Interviewer: The starting design is an antibody Fv against an SCP2 domain-containing protein from unclassified Candidatus Bathyarchaeota.

Target: MTEENLGIPNTQEKDESKEEKKPEATKLAIFLSLIGKNREKSISVKAITDEGKVDDSRDDEIELSINPESGLRFTDKSKKLQLKLVNGEVDATVKSGSLPEVAILTARWISGKSPLAKIQVSHMIGSH

Starting design: VH: QVQLVQSGAEVKKPGSSVKVSCKASGGTIRYYTVSWVRQAPGQGLEWMGGIRPVPGTTNYAQKFQGRVTITADESSAYMELSSLRSEDTAVYYCATGDRQRAPYTFDYWGQGTLVTVSS VL: DIQMTQSPSTLSASVGDRVTITCRASQNIRTSVAWYQQKPGKAPNLLIYKADTLETGVPSRFSGSGSGTEFTLTISSLQPDDLATYYCQQYRKGETFGQGTKVEVK

A model of the two together, with the target as the first chain:
Amino acid sequence: MTEENLGIPNTQEKDESKEEKKPEATKLAIFLSLIGKNREKSISVKAITDEGKVDDSRDDEIELSINPESGLRFTDKSKKLQLKLVNGEVDATVKSGSLPEVAILTARWISGKSPLAKIQVSHMIGSH
Amino acid sequence: QVQLVQSGAEVKKPGSSVKVSCKASGGTIRYYTVSWVRQAPGQGLEWMGGIRPVPGTTNYAQKFQGRVTITADESSAYMELSSLRSEDTAVYYCATGDRQRAPYTFDYWGQGTLVTVSS
Amino acid sequence: DIQMTQSPSTLSASVGDRVTITCRASQNIRTSVAWYQQKPGKAPNLLIYKADTLETGVPSRFSGSGSGTEFTLTISSLQPDDLATYYCQQYRKGETFGQGTKVEVK
């Protein structure tokens, strides 16, 4: 539980010199690019705070995956990537065939500063 | 193993533009970050800007904003610098970053392209 | 813009010496620092990223340290092959190089 400091100073004299009071990420988010070719879709995974801001201190390891029944693949033709955040984010490219199809994309935390809640999104990739 | 090959040296007049190309030999630049870094004679390295060819997003150093345009097509990245001055005489490098490991660092470099600006 | 200030500008050392090059950022950049080696007439090579992570193939005599605003590149035992100019680079916000440190081997 966090208490408000109502007139009695916190006696942790080193807190001001040790840590910033900026919000930390609690979860992962998936973004799809709004530009570029639909056959080569850029996907970014970001570590975000409860307010939706990127926590750019994060270099955590995460897994990004496409559901197995989809025909969609990453650029290395895999369905799973092990990725490392840089300044709180990382991207990858999904390639599609000639027909659009629904992808279920999952980003999950593997390791790092503190666990980040996974995210699963469903999105049509390859349509115009 | 990405090997970057740049276009040849150029001699330009002040006020003109130059466009330098960068191509991966035996692979593609499309899934990397491609950056442009210049080095004037006897001087240090200076980042100009970069592109993620997929999806096409760019980022420019403030000093070059408005004068530099970085683009990419299926095979190559390009850097165009306009309103050239003598102080733009430099070797221009392209360099790539692995987007899944170190997108903002430069692990492969082209051979460099000398651009000489003289009246 | 985040500025990177390197010191010294030039140093001369003997084979086997421990060499330390420093880089100071104008604001907190956490560990978003890379180090490059450039030999005369050649393109730069990445040595270290994320302040202390060696790039594949870089000799173990190179190491990096620091966080926040102060960073160091250390060569534990200088070799003749280490004749080069060394650059730090921040990538916390945009990308900025230090002005370089020329290392001469006696």
């Amino acid at each position: 539980m966090t208490e408000e400091n109502l007139g009695i100073p916190n006696t942790q004299e080193k807190d001001e010199s040790k840590e910033e009071k900026k919000p930390e990420a609690t979860k992962l988010a998936i973004f799809l690019s709004l530009i570029g070719k639909n056959r080569e879709k850029s996907i970014s995974v970001k570590a975000i705070t409860d307010e939706g801001k990127v926590d750019d201190s994060r270099d955590d390891e995460i897994e990004l995956s496409i559901n197995p029944e989809s025909g969609l693949r990453f650029t290395d033709k895999s369905k799973k990537l092990q990725l490392k955040l840089v300044n709180g984010e990382v991207d990858a490219t999904v390639k599609s065939g000639s027909l659009p199809e629904v992808a279920i994309l999952t980003a999950r935390w593997i390791s790092g500063k503190s666990p980040l809640a996974k995210i699963q999104v469903s999105h049509m990739i390859g349509s115009h | 193993q990405v090997q970057l090959v740049q276009s040849g040296a150029e001699v330009k007049k002040p006020g003109s533009s130059v466009k330098v190309s960068c191509k991966a030999s035996g692979g593609t630049i499309r899934y990397y970050t491609v950056s442009w870094v210049r080095q004037a004679p006897g001087q240090g390295l200076e980042w100009m800007g970069g592109i993620r060819p997929v999806p096409g997003t760019t980022n420019y150093a403030q000093k070059f904003q408005g004068r530099v345009t970085i683009t990419a097509d299926e095979s190559s990245a390009y850097m165009e610098l306009s309103s050239l001055r003598s102080e733009d005489t430099a070797v221009y490098y392209c360099a790539t970053g692995d987007r899944q490991r170190a997108p903002y660092t430069f692990d492969y470099w082209g051979q460099g392209t000398l651009v000489t600006v003289s009246s | 813009d985040i500025q990177m200030t390197q010191s010294p500008s030039t140093l001369s050392a003997s084979v086997g010496d421990r060499v330390t090059i420093t880089c100071r950022a104008s604001q907190n950049i956490r560990t978003s620092v890379a180090w490059y080696q450039q030999k005369p007439g050649k393109a730069p090579n990445l040595l270290i990223y994320k302040a202390d992570t060696l790039e594949t193939g870089v000799p173990s005599r190179f190491s990096g340290s620091g966080s926040g605003t102060e960073f160091t590149l250390t060569i534990s035992s200088l070799q003749p092959d280490d004749l080069a100019t060394y650059y730090c680079q921040q990538y916390r916000k945009g990308e900025t190089f230090g002005q370089g440190t020329k290392v001469e081997v006696k």

How does it sit?

Designer: Every structure and outcome here is a computed prediction, not a measurement. HC and LC mark the binder's heavy and light chains, numbered sequentially rather than by an antibody scheme. The HC loops lie across the target's strands, pairing arginines with target Glu40 and Asp91 and covering nearby Val86. The LC meets the target's loops at Asp56, Asp59 and Asn87. This is our first baseline.

Interviewer: What happens with HC Tyr31→Leu?

Designer: The tyrosine hydrogen-bonds to target Glu40 and rests against it, Thr75 and Thr93. The variant is strongly disfavored by the calculation and has no reliable placement. Leucine lacks both the hydroxyl and the broad ring, which probably suit this polar patch.

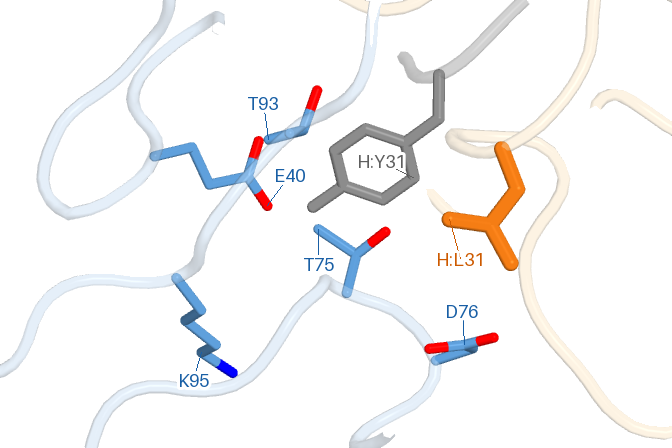
HC Tyr31→Leu is shown with the old side chain gray, the new one orange, and target residues including Glu40, Thr75 and Thr93 blue. Only one of the repeated predictions is pictured each time, with dashes for its possible hydrogen bonds; the text follows the consensus of the predictions, so the two can differ.

Interviewer: And HC Arg30→Tyr/Val54→Ile/Gln100→Glu with LC Lys93→Arg?

Designer: HC Arg30 forms a salt bridge with target Glu40, which HC Val54 also touches. HC Gln100 meets target Leu83, while LC Lys93 has no steady partner. The combination comes out far behind, its position too uncertain to read contacts from. Losing the salt bridge may contribute, but no change is isolated.

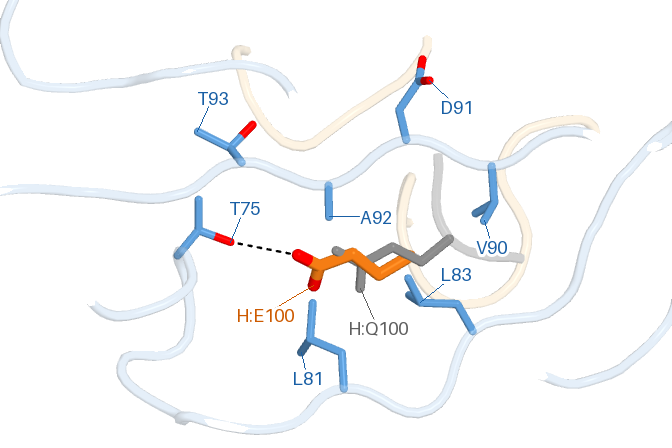
HC Gln100→Glu is shown near target Leu83 and Asp91.

Interviewer: What about HC Val54→His?

Designer: Valine sits against target Glu40. The calculation heavily disfavors histidine and finds no dependable arrangement. A larger, more polar ring may fit poorly against the strands.

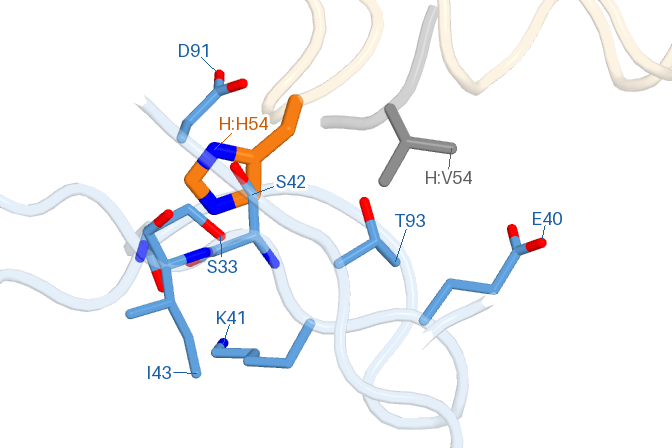
HC Val54→His is overlaid on the baseline pose near target Glu40 and Ser42.

Interviewer: How does HC Arg52→Asn/Pro55→Gln/Gly56→Tyr with LC Arg92→Trp fare?

Designer: HC Arg52 and LC Arg92 pair with target Asp91 and Asp56, respectively. HC Pro55 lies against target Ser33, Ile35 and Ser42, and HC Gly56 grazes that isoleucine. This variant falls far behind in the prediction, with no trustworthy placement. Lost charge pairs and a reshaped loop are both plausible causes.

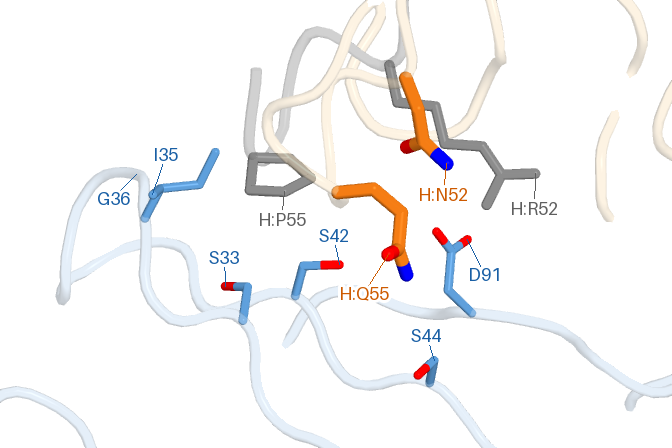
HC Arg52→Asn/Pro55→Gln is overlaid on the baseline pose near target Ile35, Ser42 and Asp91.

Interviewer: And HC Arg52→Lys?

Designer: Here the arginine's partner is again target Asp91. Lysine is favored by the calculation and enters the baseline. It makes the same salt bridge, so the contacts don't explain the gain.

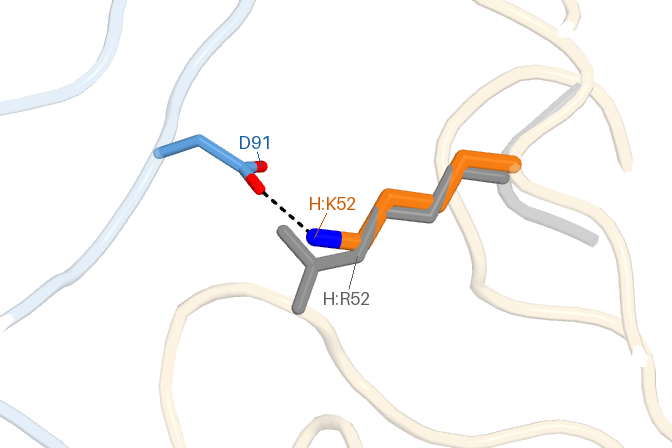
HC Arg52→Lys is shown beside target Asp91.

Interviewer: What does LC Arg30→Tyr/Tyr49→Phe/Tyr91→Phe/Arg92→Lys do?

Designer: LC Arg30 pairs with target Asp56 and touches Ser57, but lies near the target's positive Lys22. LC Tyr49 has no steady contact. LC Tyr91 touches target Val86 and hydrogen-bonds through its backbone to Asn87, and LC Arg92 pairs with target Asp56.

The variant comes out ahead, and all four changes carry forward. LC Tyr30 and Phe91 keep those uncharged contacts, and LC Phe49 brushes target Val86. LC Lys92 retains the salt bridge, nestles against target Asp56 and hydrogen-bonds to its backbone. Elsewhere, HC Arg99 settles against target Asp91, and LC Lys50 is no longer near target Lys84. Less repulsion and a closer fit may both help, though no single change can take the credit.

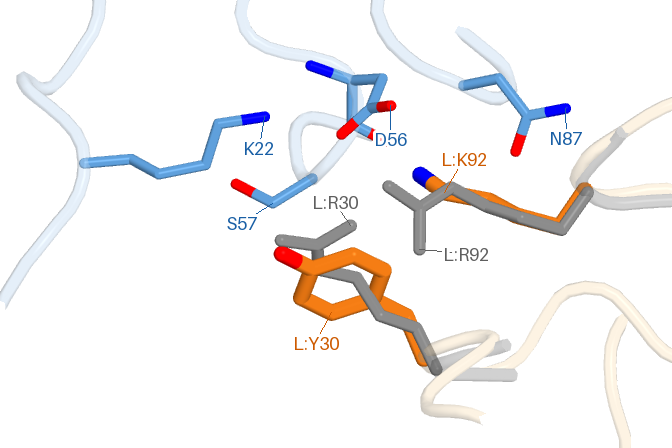
LC Arg30→Tyr/Arg92→Lys is shown with target Lys22, Asp56, Ser57 and Asn87.

Interviewer: What about LC Thr31→Ile?

Designer: The threonine has no steady contact with the target. Isoleucine is strongly disfavored, leaving the binder's position unresolved. Direct contacts don't explain this; perhaps threonine supports the loop's shape.

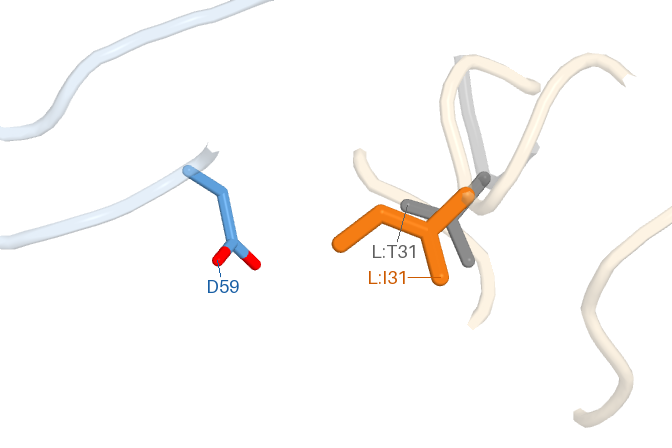
LC Thr31→Ile is shown near target Asp59.

Interviewer: And HC Arg30→Asn/Lys52→Arg/Tyr104→Gly with LC Ser32→Thr?

Designer: HC Arg30 and Lys52 pair with target Glu40 and Asp91, HC Tyr104 covers target Val86, and LC Ser32 hydrogen-bonds to target Asn87. The prediction puts this variant far behind and cannot place it reliably. It undoes the favored lysine and removes a charge and a ring, any of which could matter.

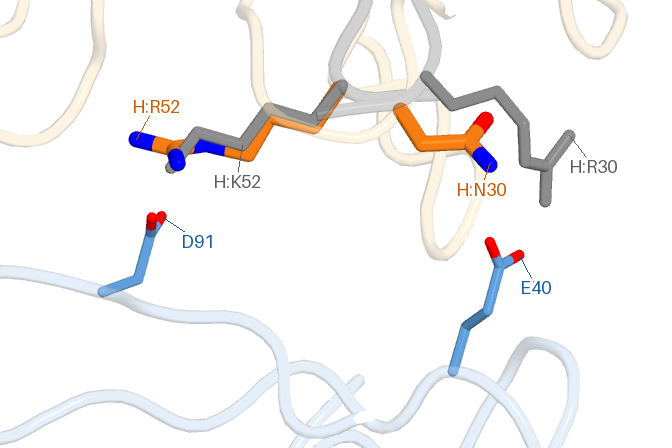
HC Arg30→Asn/Lys52→Arg is overlaid on the baseline pose with target Glu40 and Asp91.

Interviewer: How about LC Tyr30→Ser?

Designer: The tyrosine leans on target Ser57. Serine comes out about level, so the baseline keeps tyrosine. The serine has no steady partner, which suggests that contact is dispensable.

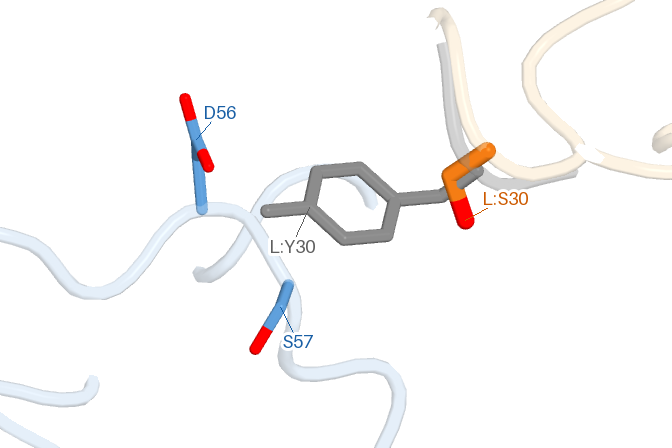
LC Tyr30→Ser is shown near target Asp56 and Ser57.

Interviewer: What happens with HC Gln100→Val?

Designer: In this baseline, glutamine touches target Leu83 and hydrogen-bonds to the backbone of target Asp91. Valine is heavily disfavored. It keeps the leucine contact, but the hydrogen bond goes, and HC Arg99 fits less closely against target Asp91. LC Lys92 gains a backbone hydrogen bond to target Asn87, apparently too little to compensate. Glutamine's reach and polar tip probably matter.

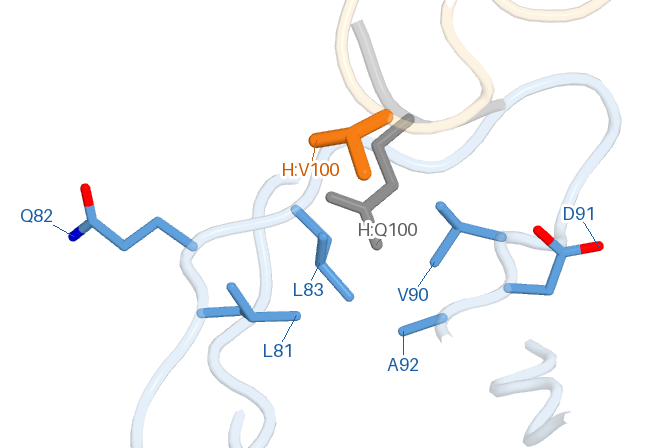
HC Gln100→Val is shown with target Leu83, Val90 and Asp91.

Interviewer: And HC Tyr104→Val?

Designer: The ring lies against target Val86. This variant lands far behind the baseline. The new valine makes no steady contact, probably because it is too short to cover that hydrophobic spot. HC Arg99 and LC Lys92 show the same loss and gain as in the previous variant.

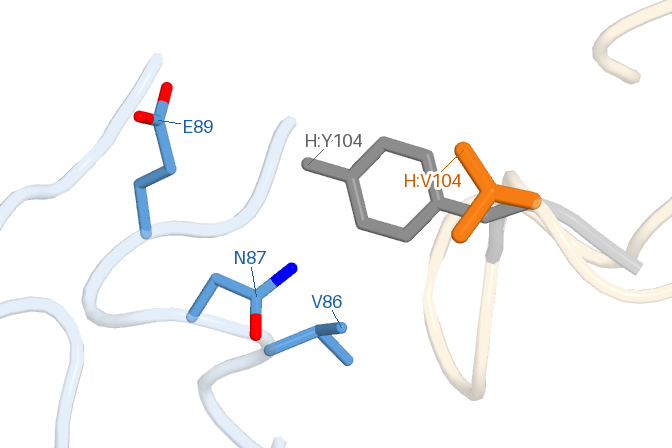
HC Tyr104→Val is shown near target Val86, Asn87 and Glu89.

Interviewer: What about HC Arg30→Lys?

Designer: Arginine forms a salt bridge with target Glu40. Lysine comes out behind, though less severely. The bridge survives, but HC Val54 loses contact with that glutamate, suggesting that geometry matters as well as charge.

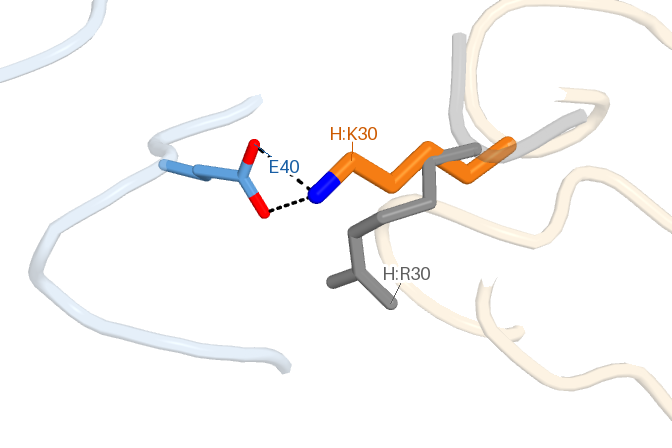
HC Arg30→Lys is shown beside target Glu40.

Interviewer: How does HC Tyr31→Lys/Pro55→Arg/Pro103→Glu with LC Tyr30→Arg fare?

Designer: HC Tyr31 meets target Glu40, Thr75 and Thr93, and HC Pro55 meets target Ser33, Ile35 and Ser42. HC Pro103 touches target Val86, and LC Tyr30 target Ser57. The calculation strongly disfavors the set and settles on no clear arrangement. Flexible charged side chains may be poor substitutes for these rings, but their effects can't be separated.

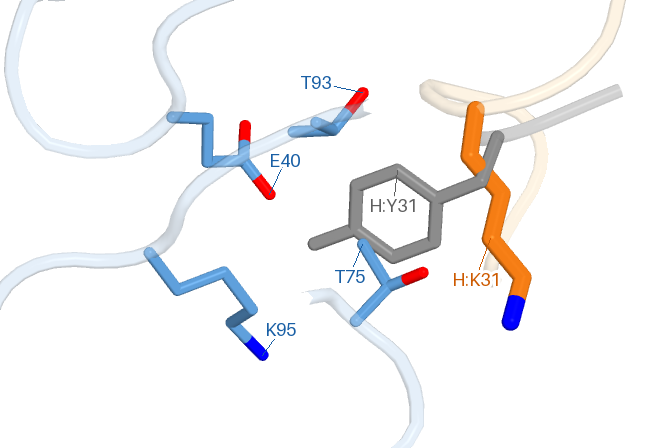
HC Tyr31→Lys is overlaid on the baseline pose near target Glu40, Thr93 and Lys95.

Interviewer: And HC Val54→His/Gln100→Phe with LC Lys50→Val/Lys92→Asn?

Designer: HC Val54 touches target Glu40, HC Gln100 engages target Leu83 and Asp91, and LC Lys50 and Lys92 pair with target Asp59 and Asp56. The variant comes out far behind, without a credible placement. The histidine alone is strongly disfavored in the starting design, and removing salt bridges may add to the cost.

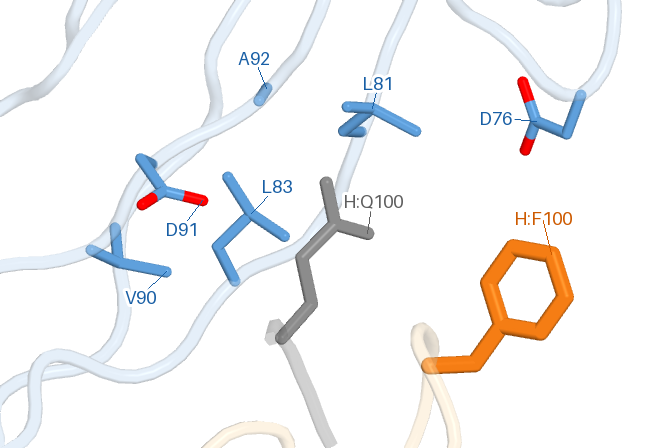
HC Gln100→Phe is overlaid on the baseline pose near target Leu81, Leu83 and Asp91.

Interviewer: Which design stands best overall?

Designer: The one with HC Arg52→Lys and LC Arg30→Tyr/Tyr49→Phe/Tyr91→Phe/Arg92→Lys. It comes out far ahead of the start, with a confidently predicted interface.

Final design: VH: QVQLVQSGAEVKKPGSSVKVSCKASGGTIRYYTVSWVRQAPGQGLEWMGGIKPVPGTTNYAQKFQGRVTITADESSAYMELSSLRSEDTAVYYCATGDRQRAPYTFDYWGQGTLVTVSS VL: DIQMTQSPSTLSASVGDRVTITCRASQNIYTSVAWYQQKPGKAPNLLIFKADTLETGVPSRFSGSGSGTEFTLTISSLQPDDLATYYCQQFKKGETFGQGTKVEVK

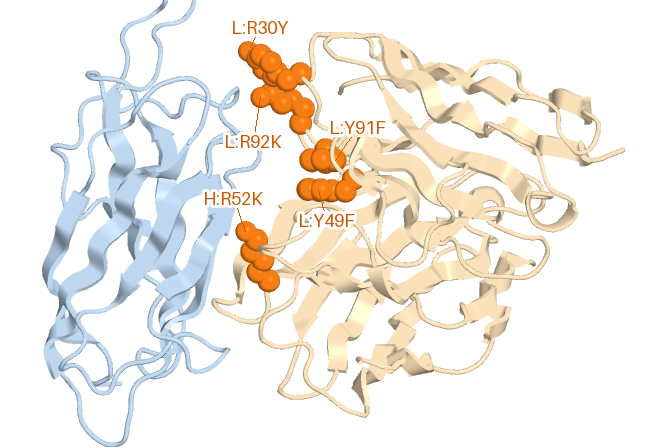
The whole final complex shows the target pale blue, the binder pale orange, and side chains that differ from the start as orange spheres.

Interviewer: What does this target want from a binder?

Designer: The predictions favor positive side chains facing its acidic residues, and the type matters: arginine at HC 30 for target Glu40, but lysine at HC 52 for target Asp91. HC Arg99, LC Lys50 and LC Lys92 supply further salt bridges, though their individual worth is unknown.

They also favor tyrosine at HC 31 against the polar strand surface, a large ring at HC 104 over target Val86, compact valine at HC 54, and a hydrogen-bonding glutamine at HC 100. LC 30 accepts tyrosine or serine. The calculations argue against smaller aliphatic replacements at HC 31, 100 and 104, histidine at HC 54, and isoleucine at LC 31, even though the threonine there makes no steady target contact.